The binder, a nanobody, covers a largely helical face of an HPr family phosphocarrier protein from Neobacillus vireti, a surface that mixes nonpolar side chains with acidic and basic ones. All structures and outcomes here are computed, with each effect judged by comparing predicted interfaces, and none is measured.

Target: MIEKTFTIIDKDGIHARPAAILVSTVSKFKSEVIVEYKGKQVNLKSITSLMTLGAGEGDQIKVFVEGPDEEEAFQETEAVLKISSVVK

Starting nanobody: QVQLQESGGGLVQSGGSLRLSCAASRNIDSFFYMGWYRQAPGNQRELVASIGSSGNTYYVDSVKGRFTISRDIAENTVYLQMNSLNPEDTAVYYCKGSRFEGGVLYDYWGKGTQVTVSS

Predicted starting complex, target first:
């Protein structure tokens, strides 16, 4: 299992376009990818759930990745978050 | 039709350098995500480096400090400068681009270019 905390820097949080890219990317992996914010956990393979997370600029989110391809799934998740300027 | 074409692969000695190019048939500004991936024989395709529409970059740990992803918008080309190559970098390198078309996100892949690093 891999976990890491990220700080949101996007003024709109995880908005529709980064969310769509993130979900599309992560859905290709067998590993579970979960995002936690203030005790609420959402599956990163569900765009509807991800859009309800409610994390905004300056908030911290924790990403958990567990499964047979967890290293690759984590790398792709982190890449999308950073290149989309969602996180620091 | 979006097309991506890689070039610049080849054989190089350990410690050497190569520059890969990925020419796109559409403005690379229209891609929210572009990246380089690699696949060694018997392995799954893995991320190497990526670049976003704003120019933000990401590198996997194994290539940080050695590889640089960049782009030239006027030439519709994404580059991967690979320095300090070692035999573990031997793979087919693929260019990927992701863009929205009519509200749907599509991924596009190049055909790949072989990079071989001899010891």

Numbering runs sequentially along each chain, without an antibody scheme. Each candidate is built on and compared with the current lead, initially the starting design.

## Candidate 1: T57S

T57S, in CDR2, leaves predicted affinity about the same. Threonine only grazes the target's Ile83, as does serine, so the missing methyl group probably has little to do. The starting design remains the lead.

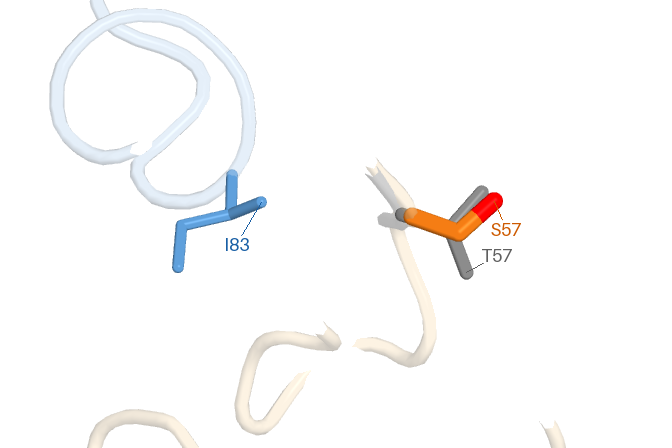
T57S beside target Ile83, with the old side chain gray, the new one orange and target residues blue. These views use one predicted model apiece and draw its polar contacts as dashes; the text follows the consensus of the predictions, so the two can differ.

## Candidate 2: G52R and S54Y

Together, the CDR2 swaps G52R and S54Y are predicted to bind far worse. The binder's Gly52 and Ser54 sit at the fringe of target Ile83, with Ser54 also near Ser85. The variant has no reliable docked arrangement. Larger side chains may crowd this spot, but neither swap can be singled out, and both are dropped.

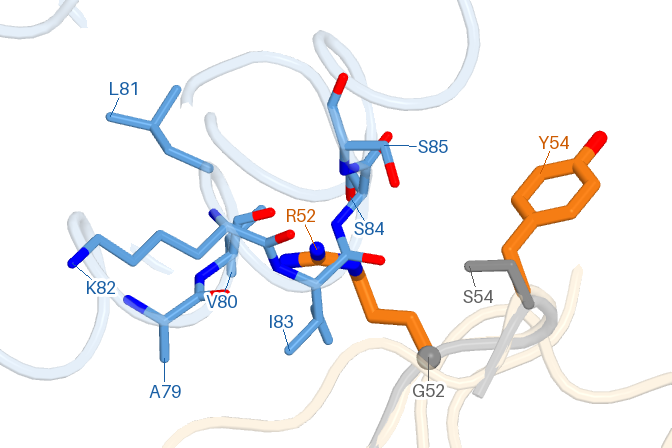
G52R and S54Y laid onto the earlier pose, with target residues Ala79 through Ser85.

## Candidate 3: G52R and Y58W

Predicted affinity falls steeply with G52R and Y58W. In the lead, Tyr58 of CDR2 hydrogen-bonds to the target's Glu78 and rests against Glu78 and Ala79. The variant cannot be placed with confidence, leaving no new contacts to read. Arg52 again accompanies a loss, though this pairing cannot establish its share.

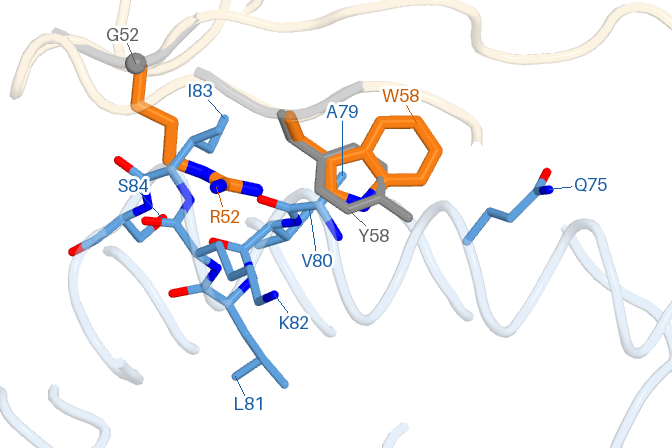
G52R and Y58W laid onto the earlier pose, near target Gln75, Ala79 and Ile83.

## Candidate 4: Y58S

Y58S alone is predicted to destabilize the complex severely, and no dependable pose emerges. Serine keeps a hydroxyl but lacks the ring that covers target Ala79 and carries that hydroxyl out to Glu78. A hydroxyl so close to the backbone seems a poor substitute.

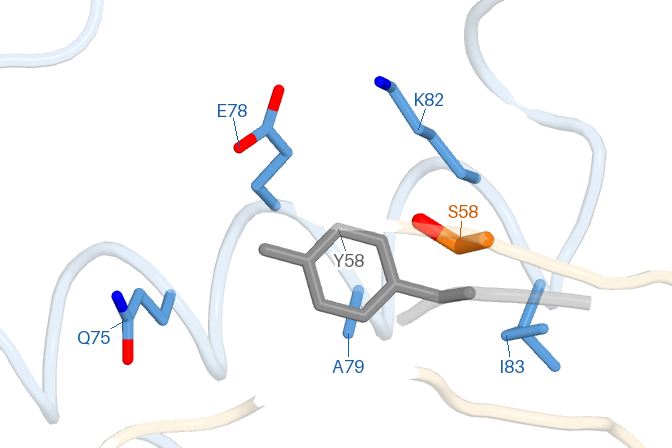
Y58S among target Gln75, Glu78, Ala79, Lys82 and Ile83.

## Candidate 5: Y58W

Y58W by itself is predicted to bind much worse, again without a settled pose. Tryptophan is aromatic, but it is wider and has no hydroxyl to offer target Glu78. This swap is enough to account for the loss in candidate 3, and it suggests that the site needs tyrosine's particular shape and polar tip. Tyr58 stays.

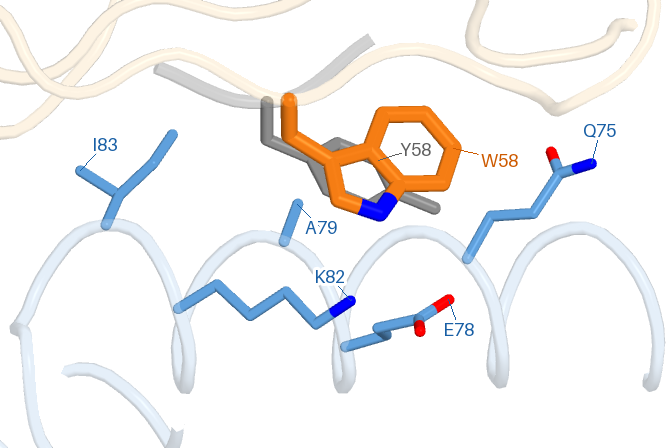
Y58W with target Glu78, Ala79 and their neighbors.

## Candidate 6: S50L and N56V

With S50L and N56V, both in CDR2, predicted affinity rises. Ser50 hardly reaches the target's Ala79 and Ile83, whereas leucine packs against both. Valine keeps Asn56's contact with Ile83 while giving up its hydrogen bond to target Ser85. Framework Val60 also loses touch with target Gln75.

Better burial of the nonpolar Ala79 and Ile83 patch plausibly outweighs these losses, although the credit belongs to the pair. This design becomes the current lead.

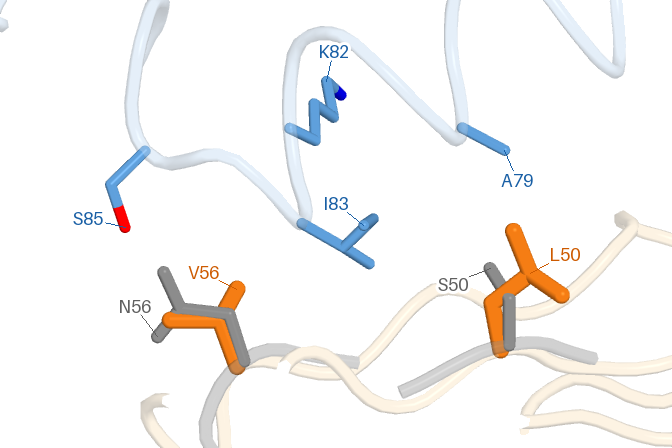
S50L and N56V beside target Ala79, Lys82, Ile83 and Ser85.

## Candidate 7: Y58R and D107R

The combination of Y58R and D107R is predicted to bind far worse. In CDR3, Asp107 forms a salt bridge with the target's Lys28, and arginine puts a like charge there instead. The binder adopts a different pose, with Arg107 against target Phe29 and Glu76. Arg58 loses tyrosine's bond to Glu78 and hydrogen-bonds to Ser85 and the Lys82 backbone. These new contacts apparently fail to compensate, and the lead is unchanged.

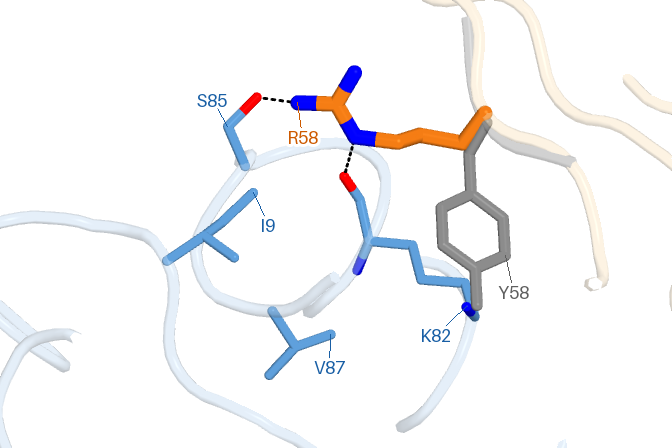
Y58R, with the old binder laid onto the new pose, near target Ile9, Lys82, Ser85 and Val87.

## Candidate 8: Y33W and L50I

Y33W with L50I is predicted to destabilize the complex greatly. Tyr33 of CDR1 spans target Ile21 and Ile83, while Leu50 covers Ala79 and Ile83. The variant yields no trustworthy pose. Both swaps remain hydrophobic, so a larger ring or a shifted branch may spoil the fit, but their effects cannot be separated. Neither is kept.

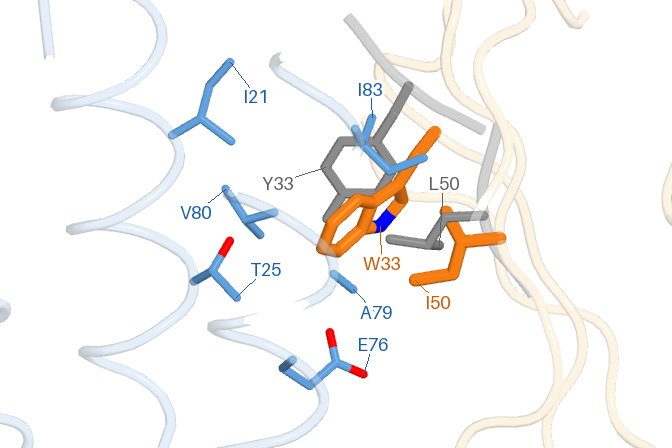
Y33W and L50I near target Ile21, Thr25, Ala79, Val80 and Ile83.

## Candidate 9: Y58M

Predicted affinity drops sharply with Y58M. Methionine still lies against target Ala79 and Lys82, as tyrosine does in the current lead, but both the hydrogen bond and the packing with Glu78 disappear. Nonpolar contact alone appears insufficient here.

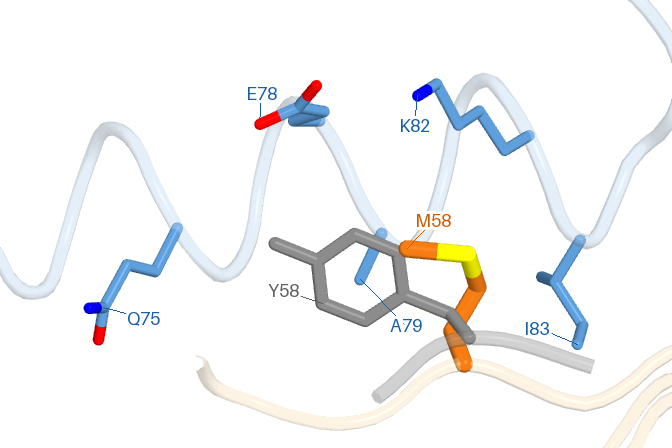
Y58M facing target Glu78, Ala79 and Lys82.

## Candidate 10: F32T

F32T, in CDR1, is predicted to bind better. Phenylalanine touches target Arg17, Ile21 and Ser84, while threonine retains only Ile21.

The gains appear elsewhere. The binder's Tyr33 now hydrogen-bonds to target Thr25 and meets Val80, framework Leu47 reaches Gln75, and Lys96 in CDR3 no longer sits close to the like-charged Lys28. Binder Phe100 loses contact with Arg17, and Leu105 with Ile21. Removing the ring may let the whole nanobody seat more comfortably. Thr32 joins Leu50 and Val56 in the new lead.

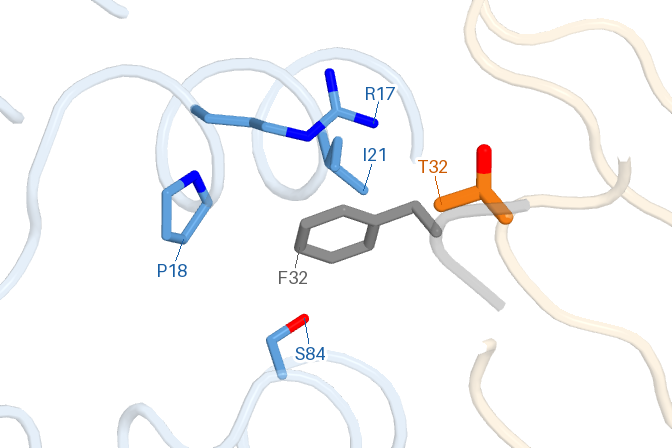
F32T beside target Arg17, Pro18, Ile21 and Ser84.

## Candidate 11: Y33I and K96Y

Y33I and K96Y together bring a large fall in predicted affinity. In the current lead, Tyr33 engages target Thr25, Val80 and Ile83, and Lys96 forms a salt bridge with Glu76. The variant docks differently, with Ile33 against Ala20 and Ile21, and Tyr96 hydrogen-bonded to Arg17. Either loss could have unseated the binder, and both swaps are discarded.

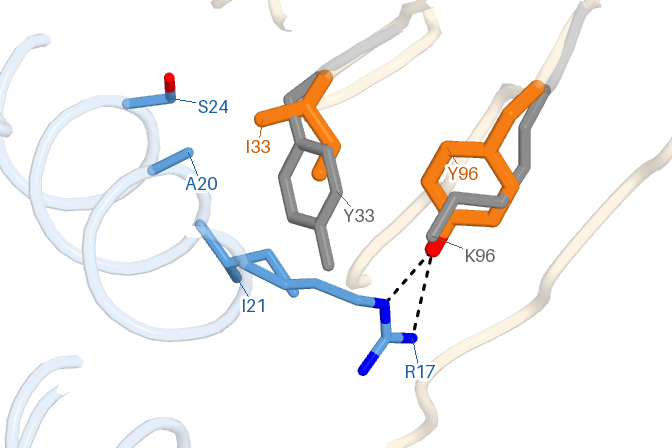
Y33I and K96Y, with the old binder laid onto the new pose, near target Arg17, Ala20, Ile21 and Ser24.

## Candidate 12: F100R and L105I

The CDR3 pair F100R and L105I is predicted to bind worse. Phe100 covers the target's nonpolar Ala20 and Ile21, whereas arginine loses that packing and brings positive charge near Arg17. Leu105 lies along target Ser24, Thr25 and Lys28, with a backbone hydrogen bond to Lys28, but isoleucine keeps only Ser24.

The contacts gained with F32T also vanish, and binder Lys96 again approaches Lys28. Repulsion and poorer packing may both contribute. The lead stands.

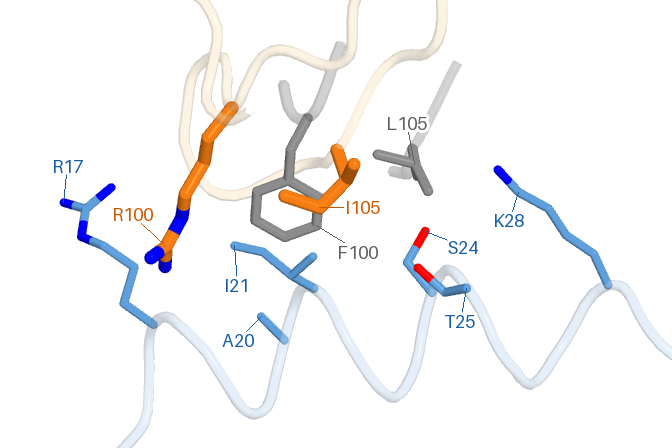
F100R and L105I along target Arg17, Ala20, Ile21, Ser24, Thr25 and Lys28.

## Candidate 13: T32N

T32N makes no appreciable difference to predicted affinity. Asparagine merely brushes target Arg17 and Ile21, giving up threonine's firmer contact with Ile21. The earlier gain therefore seems to come from shedding phenylalanine's bulk more than from anything specific to threonine. Thr32 is retained.

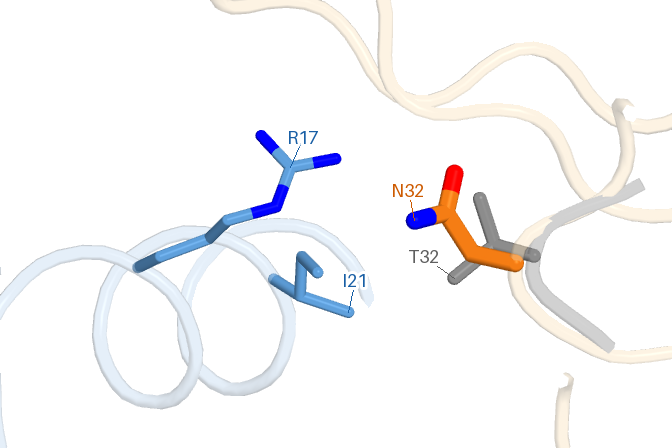
T32N next to target Arg17 and Ile21.

## Candidate 14: Y58E

Y58E is predicted to destabilize the complex. Like methionine, glutamate keeps contact with target Ala79 and Lys82 but loses Glu78, to which a carboxylate cannot ordinarily donate a hydrogen bond. The contacts do not explain why this loss is milder than the others at position 58. The lead keeps its tyrosine.

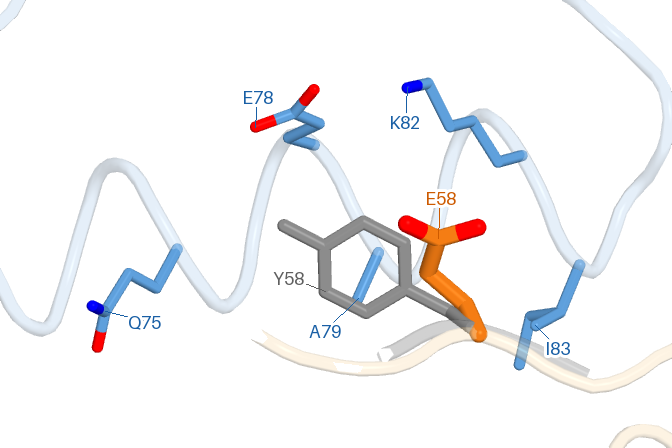
Y58E near target Glu78, Ala79 and Lys82.

## Candidate 15: D107L

Predicted affinity falls a long way with D107L. Leucine cannot form aspartate's salt bridge and scarcely meets target Lys28. Binder Leu105 also loses its backbone bond to Lys28 and its contact with Thr25, while Tyr33 loses its hydrogen bond to Thr25. Phe100 regains Arg17, to little apparent benefit. The charge pair probably steadies this whole side of the interface, so Asp107 stays.

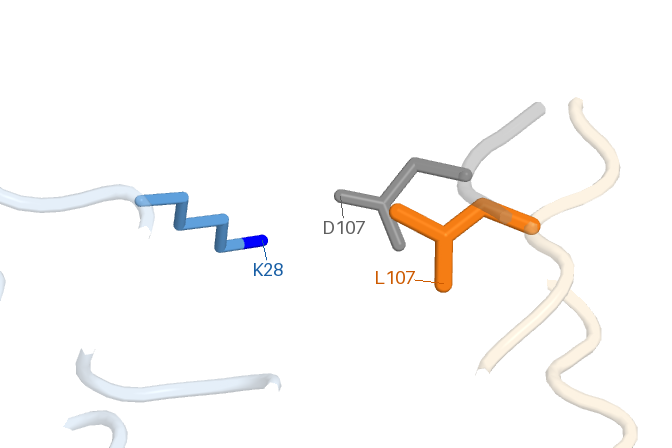
D107L opposite target Lys28.

## Candidate 16: Y33N and Y106L

Y33N with Y106L is predicted to bind about as well as the lead. Asn33 keeps target Ile83 but lets go of Thr25 and Val80, and CDR3 position 106 has no consistent target contact before or after. Binder Lys96 loses its bridge to Glu76, and Leu105 its packing on Thr25 and Lys28. The contacts do not explain why this costs so little, but Tyr33 is evidently replaceable in this setting. Neither swap is carried forward.

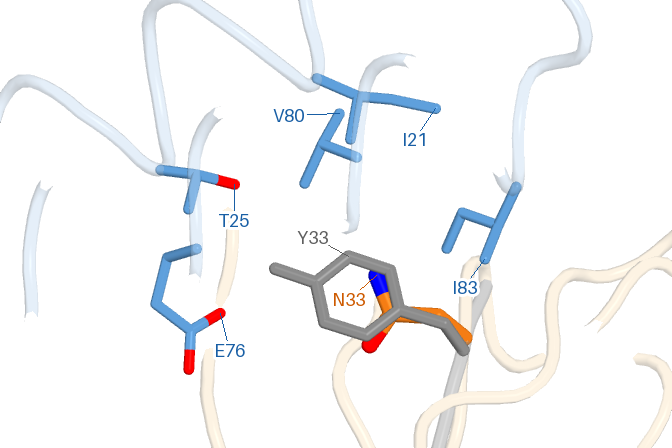
Y33N among target Ile21, Thr25, Glu76, Val80 and Ile83.

## The final design

The best design overall is candidate 10, carrying F32T, S50L and N56V. It has a confidently modelled interface and is predicted to bind far better than the starting nanobody.

Final sequence: QVQLQESGGGLVQSGGSLRLSCAASRNIDSFTYMGWYRQAPGNQRELVALIGSSGVTYYVDSVKGRFTISRDIAENTVYLQMNSLNPEDTAVYYCKGSRFEGGVLYDYWGKGTQVTVSS

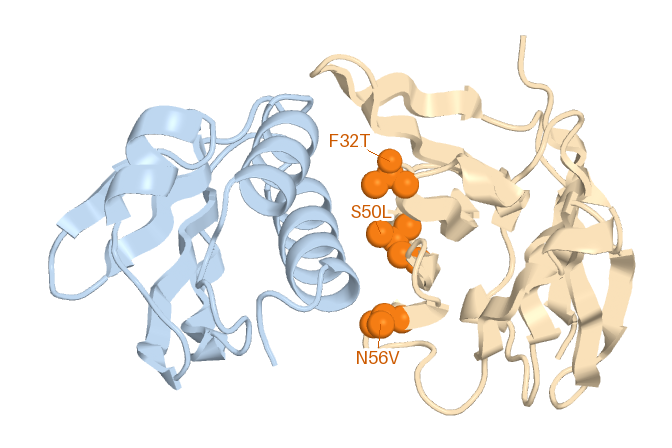
The final complex, with the target pale blue, the binder pale orange and side chains that differ from the start as orange spheres.

## What the predictions favor

The clearest preferences are tyrosine at binder position 58, which bonds to target Glu78 while covering Ala79 and Lys82, and a negative charge at 107, facing Lys28. The predictions also favor aliphatic side chains at 50 and 56 over the Ala79 and Ile83 patch, and a modest polar residue at 32 beside Ile21.

Phe100 on target Ala20 and Ile21, and Leu105 along Ser24, Thr25 and Lys28, look worth keeping, though they were only changed together. Framework Tyr37 hydrogen-bonds to target Glu76 but is untested. The polar contacts of binder Tyr33 and Lys96 appear less essential, and position 57 tolerates serine.

The predictions argue against replacing Tyr58, removing the charge at 107 or restoring phenylalanine at 32. On the weaker evidence of paired swaps, they also discourage bulk at 52 and 54, tryptophan at 33, and added positive charge near the target's Arg17 or Lys28.